Designing a minibinder against the transcriptional regulator MntR

The target is the transcriptional regulator MntR from Alphaproteobacteria.

Target sequence: MTEHDTPPTEISPTEQAGRFARAREKQSMAILEDYVEMIGDLIAMHGEARVADIAERMGVAHPTATKAVARLKREGLATSRPYRGVFLTDKGEALANWVRVRHRTVVDLLIAVGVPQETAEADAEGIEHHVSRRTLKAFEAYLTDK

Starting minibinder sequence: MKREKIRKELKEEFQAIKAYVFFILRKIIEEAKKLGSEEEKKARKLMLKGYDLADEIEKILDQ

This is the structural model for those sequences.
């Protein structure tokens, strides 16, 4: 008889709800990270980030982008001015810079284990928001020794 | 209370500087890739040192 033959232990409703709450928070944070990165890109490319342009590039309706920007402002990640568009705070710029670093590390790791470039870019977008800093450090250590 | 506010502000300033430093280190890795595997390895060692330094600074700031 092996330990794999025992039935799984049922988790409590509270534990299960906690797992879903953490997953929702991670997804909510991933959305913020995407908006922050997009705003940074628009400023770098065009000198400004207007809500209409953010909505277009994110593929969402204008009211959805407006709500996202309002949330960024509440989190201290962005500010806005009439006729001037959306700007990142120092905290927002730091997040955008970090997201870009994380993306490249994840892509490099995927390529190193044999994933083709185009697939690695796409897959990194899907998983990078869930990769911890501790894991990223381990990825970099692995990449250094290759 | 005043010490707590100053510590919080210092942590926030460090997070911004840390993110910028890692961003620059990443750019150095990308340039080093063009030069060859030995240069890339050296650049990645700098990134690892960056992680180590950040970890140590944050330990101090969290005390």

Every structure and every change in binding described here is a computer prediction, with nothing measured in the lab.

1. Does p.Arg26Gln in the binder help or hurt? Neither, according to the prediction. Arg26, on the binder's first helix, rests against the target's Val101 and Arg104 and forms salt bridges with its Asp108 and Glu140. Neutral glutamine gives up the bridges but keeps the packing, which suggests that a positive charge is dispensable here. The parent sequence, meaning the best design so far, stays as it is.

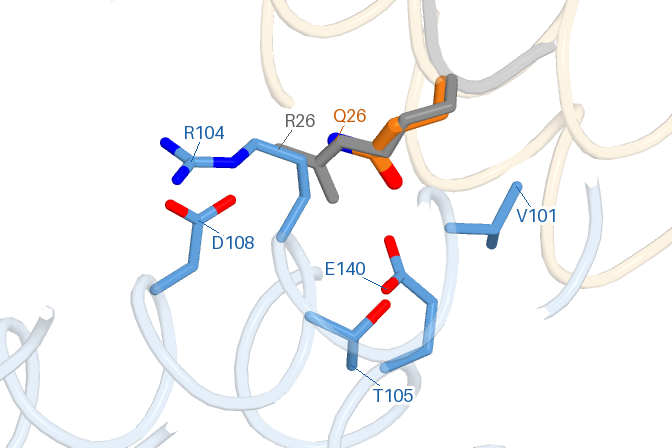
The p.Arg26Gln site, with the old side chain in gray, the new one in orange, and target residues including Val101, Arg104, Asp108 and Glu140 in blue. Here and below, any dashes link polar atoms that lie close in one sampled model; the discussion ignores those that don't recur across predictions.

2. How is a design with p.Phe23Trp and p.Arg44Lys expected to bind relative to the parent sequence? Likely far worse. In the parent, Phe23 on the first helix lies against the target's Asn97 and Arg100. Arg44, on the binder's second helix, pairs with the target's Asp108 and Glu140 while leaning on its Leu143 and Thr144. The mutant cannot be placed reliably on MntR and is dropped. Tryptophan may be too bulky, or lysine a poor substitute for arginine's broad charged tip, but this design cannot separate the two.

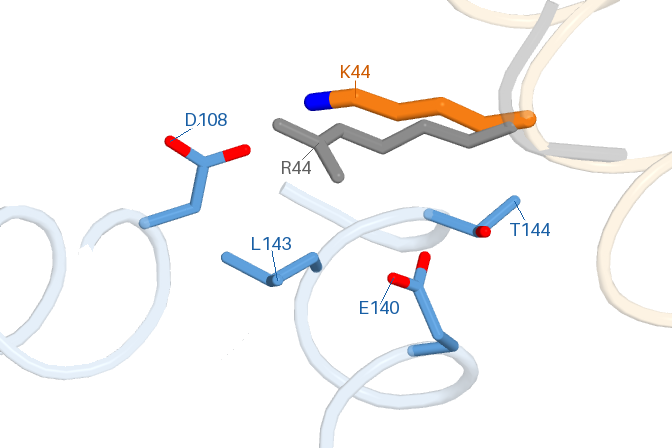
The p.Arg44Lys site with target residues Asp108, Glu140, Leu143 and Thr144.

3. If p.Tyr20Asn and p.Asp55Glu were the only differences from the parent sequence, would binding remain the same? No, it is predicted to increase. On the binder's first helix, Tyr20 only grazes the target's Asn97, whereas the smaller Asn20 hydrogen-bonds to it. On the second helix, Asp55 forms salt bridges with the target's Arg133 and Lys137; the longer Glu55 loses the Arg133 bridge but keeps the one to Lys137 and also lies against that lysine. Either mutation could account for the gain, and both join the parent sequence.

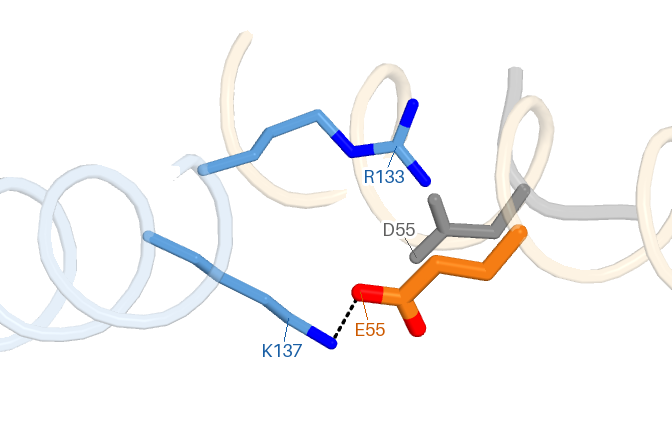
The p.Asp55Glu site with target residues Arg133 and Lys137.

4. Does the updated parent sequence lose or gain affinity with p.Arg26Gln? Neither gain nor loss is predicted. Glutamine again sacrifices the salt bridges to the target's Asp108 and Glu140. It stays against target Arg104 and picks up Val101, while the binder's Glu30 also settles against Arg104. The added packing may offset the lost charge pairing, but the mutation is not kept.

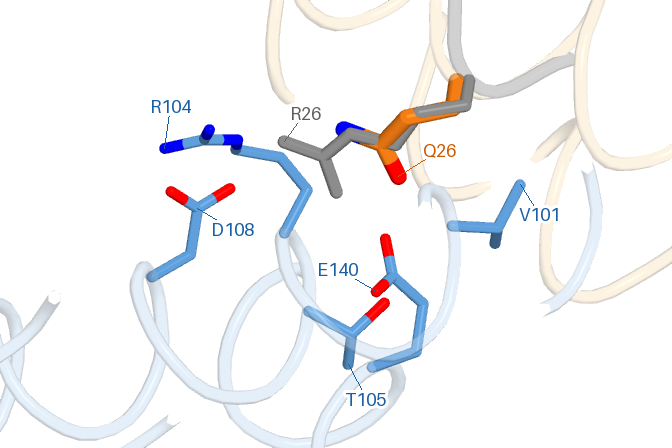
The p.Arg26Gln site with target residues Val101, Arg104, Thr105, Asp108 and Glu140.

5. Do p.Ala16His and p.Lys18Leu together help or hurt? Neither, as modelled. Both sit on the binder's first helix. Ala16 hardly reaches the target's Ala94, while the larger histidine meets both Ala94 and Lys91. Lys18 holds its positive charge near the target's similarly charged Arg133, and leucine replaces it with a neutral group that just brushes that arginine. More contact and less repulsion sound useful, yet the pair brings no clear benefit and is left behind.

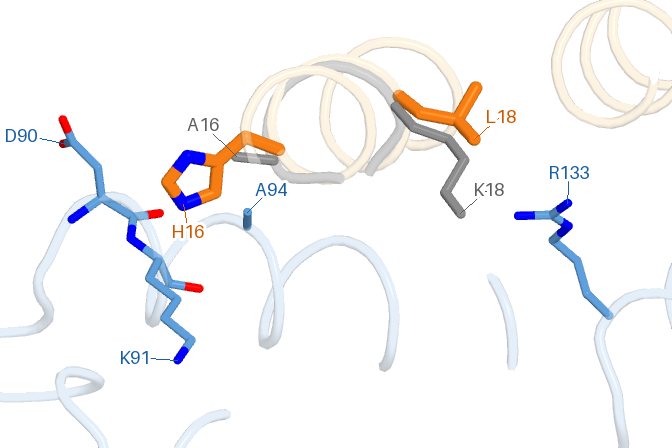
The p.Ala16His and p.Lys18Leu sites with target residues Asp90, Lys91, Ala94 and Arg133.

6. What is the expected outcome of p.Lys18Glu with p.Lys45Arg? Binding is likely comparable to that of the parent sequence. Reversing the charge at binder position 18 creates a salt bridge with the target's Arg133, but the binder's Tyr51 loses its contact with the same arginine. On the second helix, Arg45 only skims the target's Thr144, where Lys45 rests in the parent, and the binder's Lys41 takes up that contact. These gains and losses may cancel, and neither mutation is carried forward.

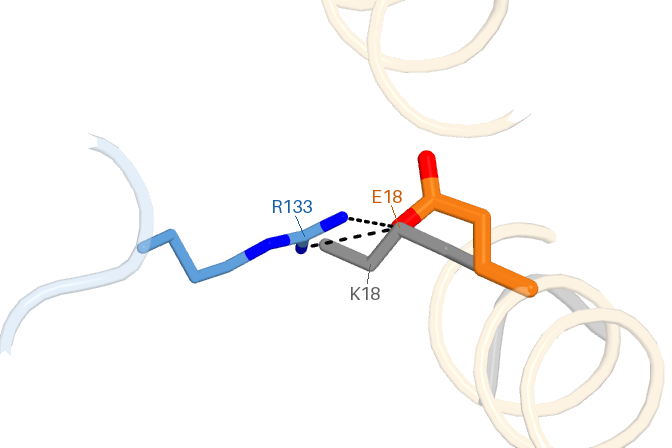
The p.Lys18Glu site with target residue Arg133.

7. If p.Leu48Phe were the only change, would binding remain the same? No, it is predicted to decrease. Leu48, on the binder's second helix, nestles among the target's Glu140, Ala141 and Thr144. Phenylalanine keeps Ala141 and reaches the target's Lys137, but loses Glu140 and Thr144. Both side chains are hydrophobic, so shape is the likely explanation: a branched leucine seems to fit this stretch of helix better than a large, flat ring. Leu48 stays.

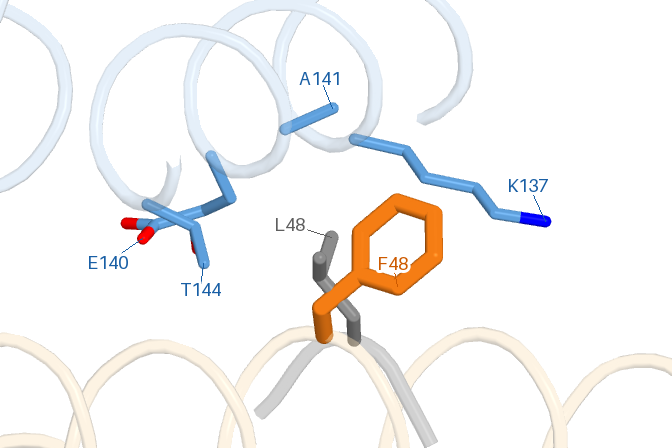
The p.Leu48Phe site with target residues Lys137, Glu140, Ala141 and Thr144.

8. Does the p.Phe23Tyr design lose or gain affinity relative to the parent sequence? Its predicted affinity is about the same. Either ring at this first-helix position lies against the target's Asn97, Arg100 and Val101. Tyrosine's extra hydroxyl appears to be accommodated without adding anything useful, so the parent keeps Phe23.

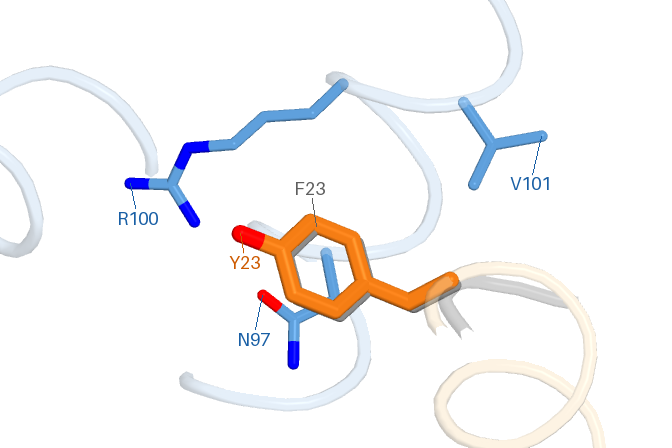
The p.Phe23Tyr site with target residues Asn97, Arg100 and Val101.

9. Does p.Phe23Glu help or hurt? It hurts predicted binding. Glutamate still touches the target's Asn97 and even hydrogen-bonds to it, but the ring's contacts with target Arg100 and Val101 disappear. An acid might seem a natural partner for that arginine, yet no salt bridge forms. Since tyrosine is tolerated, the position probably needs a broad ring to cover the valine and the arginine's side chain. The mutation is discarded.

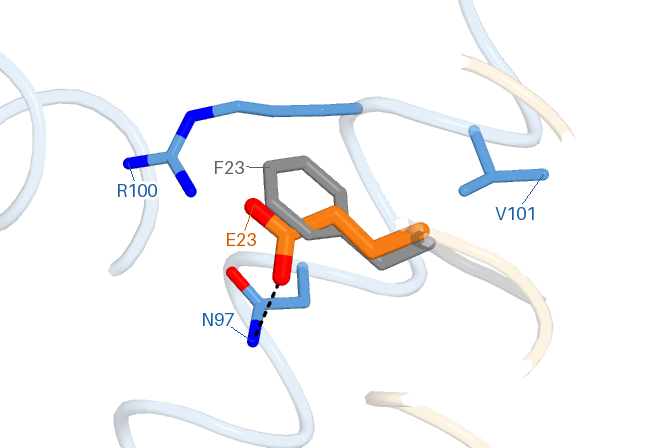
The p.Phe23Glu site with target residues Asn97, Arg100 and Val101.

10. How is p.Arg44Ile expected to compare with the parent sequence? Binding is likely to be severely impaired. Isoleucine is short, branched and uncharged, so it cannot reproduce arginine's salt bridges to the target's Asp108 and Glu140, and it may also fall short of Leu143 and Thr144. No dependable bound arrangement emerges, leaving its own contacts unknown. Because the mutation comes alone, it shows that replacing the binder's Arg44 can be enough to undo the modelled interface. Arg44 is retained.

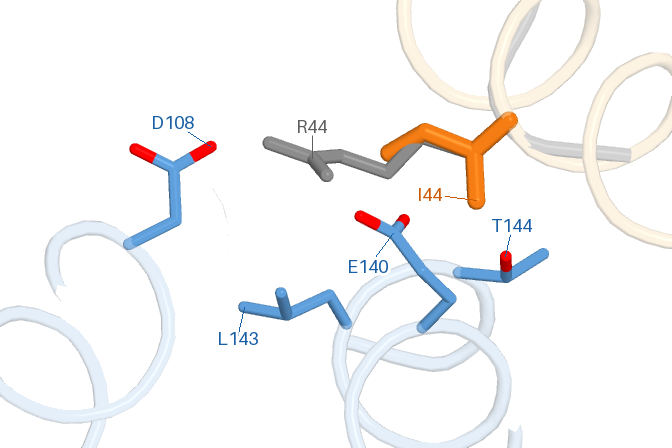
The p.Arg44Ile design laid onto the parent's pose, with target residues Asp108, Glu140, Leu143 and Thr144.

11. With p.Asn20Ser and p.Arg44Leu as the only differences, would binding remain the same? No, it is predicted to fall sharply. The parent uses Asn20 to hydrogen-bond with the target's Asn97, and Arg44 to bridge its Asp108 and Glu140. Where the mutant sits on MntR is uncertain. Leucine, like isoleucine, offers those acids no charge, making position 44 the likelier cause, although the shorter serine may contribute. Neither mutation is kept.

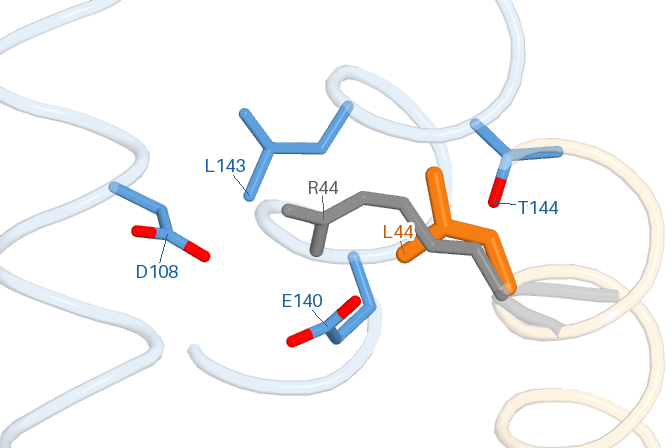
The design containing p.Arg44Leu laid onto the parent's pose, with target residues Asp108, Glu140, Leu143 and Thr144.

12. Does the p.Lys18Met design lose or gain affinity? It gains predicted affinity. Methionine removes the positive charge that the binder's first helix holds near the target's Arg133, while making no lasting contact with MntR itself. Relief of repulsion may play a part, but leucine and glutamate also remove that positive charge without a gain, albeit each alongside another mutation. The contacts do not explain why methionine fares better. Met18 joins Asn20 and Glu55 in the parent sequence.

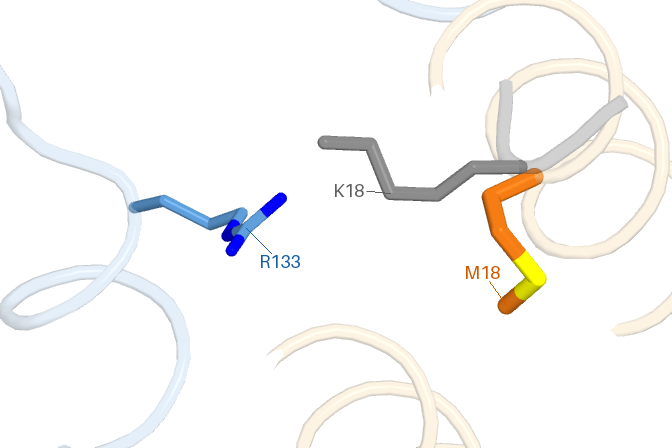
The p.Lys18Met site with target residue Arg133.

13. With Met18 in place, does p.Phe23Tyr help or hurt? Again neither, by the prediction. Tyrosine covers the target's Asn97, Arg100 and Val101 just as phenylalanine does. The same result in two backgrounds supports the idea that the ring matters and the hydroxyl is incidental. The binder keeps Phe23.

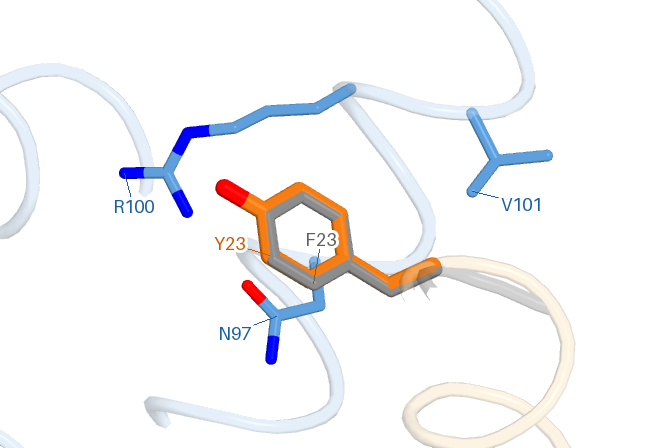
The p.Phe23Tyr site beside target residues Asn97, Arg100 and Val101.

14. What binding outcome is expected from p.Ala16Arg with p.Ala19Asn? Likely one comparable to the parent sequence. On the binder's first helix, Ala16 makes only glancing contact with the target's Ala94, whereas the long Arg16 stretches across its Asp90, Lys91 and Ala94. Binder position 19 sits against target Ala94 and Trp98 as either alanine or asparagine. As in the histidine design, extra contact from position 16 comes with no clear gain, so this patch seems to tolerate larger residues without rewarding them. The parent is unchanged.

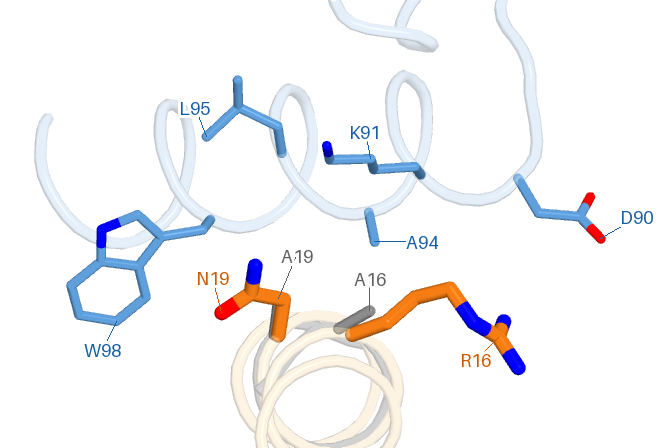
The p.Ala16Arg and p.Ala19Asn sites with target residues Asp90, Lys91, Ala94, Leu95 and Trp98.

15. If only p.Arg26Glu and p.Leu48Glu were introduced, would binding remain the same? No, a large decrease is predicted. In the parent, Arg26 pairs with the target's Asp108 and Glu140, and Leu48 rests on its Glu140, Ala141 and Thr144. The mutant has no trustworthy docked position. Both mutations would bring negative charge to an already acidic patch, so repulsion is a plausible cause, and it fits with neutral glutamine being tolerated at position 26. Lost leucine packing may also matter. Neither mutation can be singled out, and both are dropped.

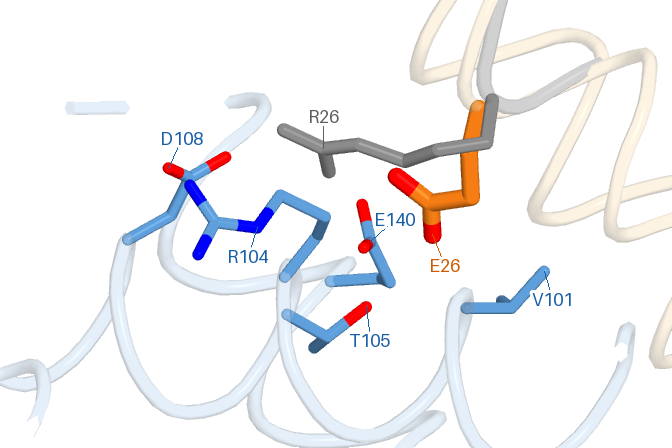
The design containing p.Arg26Glu laid onto the parent's pose, with target residues Val101, Arg104, Thr105, Asp108 and Glu140.

16. Does a design with p.Glu30Gln and p.Arg44Phe lose or gain affinity? It is predicted to lose a great deal. Gln30 removes a negative charge on the binder's first helix near the target's Asp108, but neither it nor Phe44 holds a stable contact with MntR. Arg44's salt bridges and packing are gone, as is the bridge from binder Lys33 to target Asp108. Given the isoleucine result, losing the arginine probably outweighs any relief at position 30. The parent sequence stands.

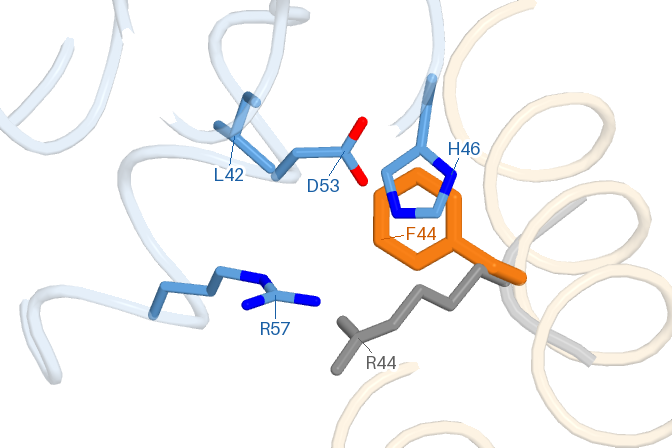
The p.Arg44Phe site with the parent binder laid onto the new pose, showing target residues Leu42, His46, Asp53 and Arg57.

17. Do p.Asn20Thr and p.Met47Asn help or hurt? They hurt modelled binding. The binder's Asn20 touches the target's Ala94 and hydrogen-bonds to its Asn97, while the shorter threonine scarcely reaches Asn97. On the second helix, Met47 lies against the target's Glu140, a contact that the smaller, polar asparagine nearly loses. Either loss of reach could explain the decline, and neither mutation is adopted.

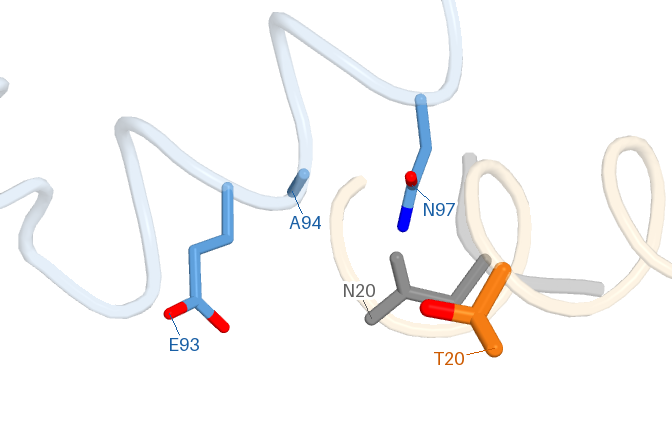
The p.Asn20Thr site with target residues Glu93, Ala94 and Asn97.

The best overall is design 12, which carries p.Lys18Met, p.Tyr20Asn and p.Asp55Glu. It is predicted to bind far better than the starting minibinder, and its interface is modelled with confidence.

Final sequence: MKREKIRKELKEEFQAIMANVFFILRKIIEEAKKLGSEEEKKARKLMLKGYDLAEEIEKILDQ

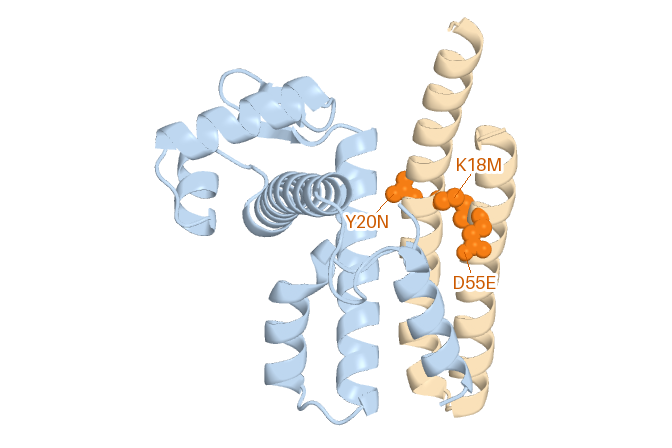
The whole final complex, with the target in pale blue, the binder in pale orange, and the side chains that differ from the start as orange spheres.

Against MntR, the predictions most clearly favor arginine at binder position 44, where it pairs with the target's Asp108 and Glu140 and lies against its Leu143 and Thr144. They also favor an aromatic ring, phenylalanine or tyrosine, at position 23 over the target's Asn97, Arg100 and Val101, and leucine at position 48 against its Glu140, Ala141 and Thr144.

Around these, the favored binder has an asparagine at 20 that hydrogen-bonds to target Asn97, a glutamate at 55 paired with target Lys137, and a methionine at 47 against target Glu140, although none of these is tested alone. Methionine is preferred to lysine at 18, near target Arg133. Position 26 accepts arginine or glutamine, and enlarging positions 16 and 19 shows no clear benefit.

The predictions argue against replacing the binder's Arg44, especially with a hydrophobic residue, and against glutamate at 23 or phenylalanine at 48. They also disfavor shortening positions 20 and 47 together, or placing acids at both 26 and 48, where they would face the target's own acidic patch.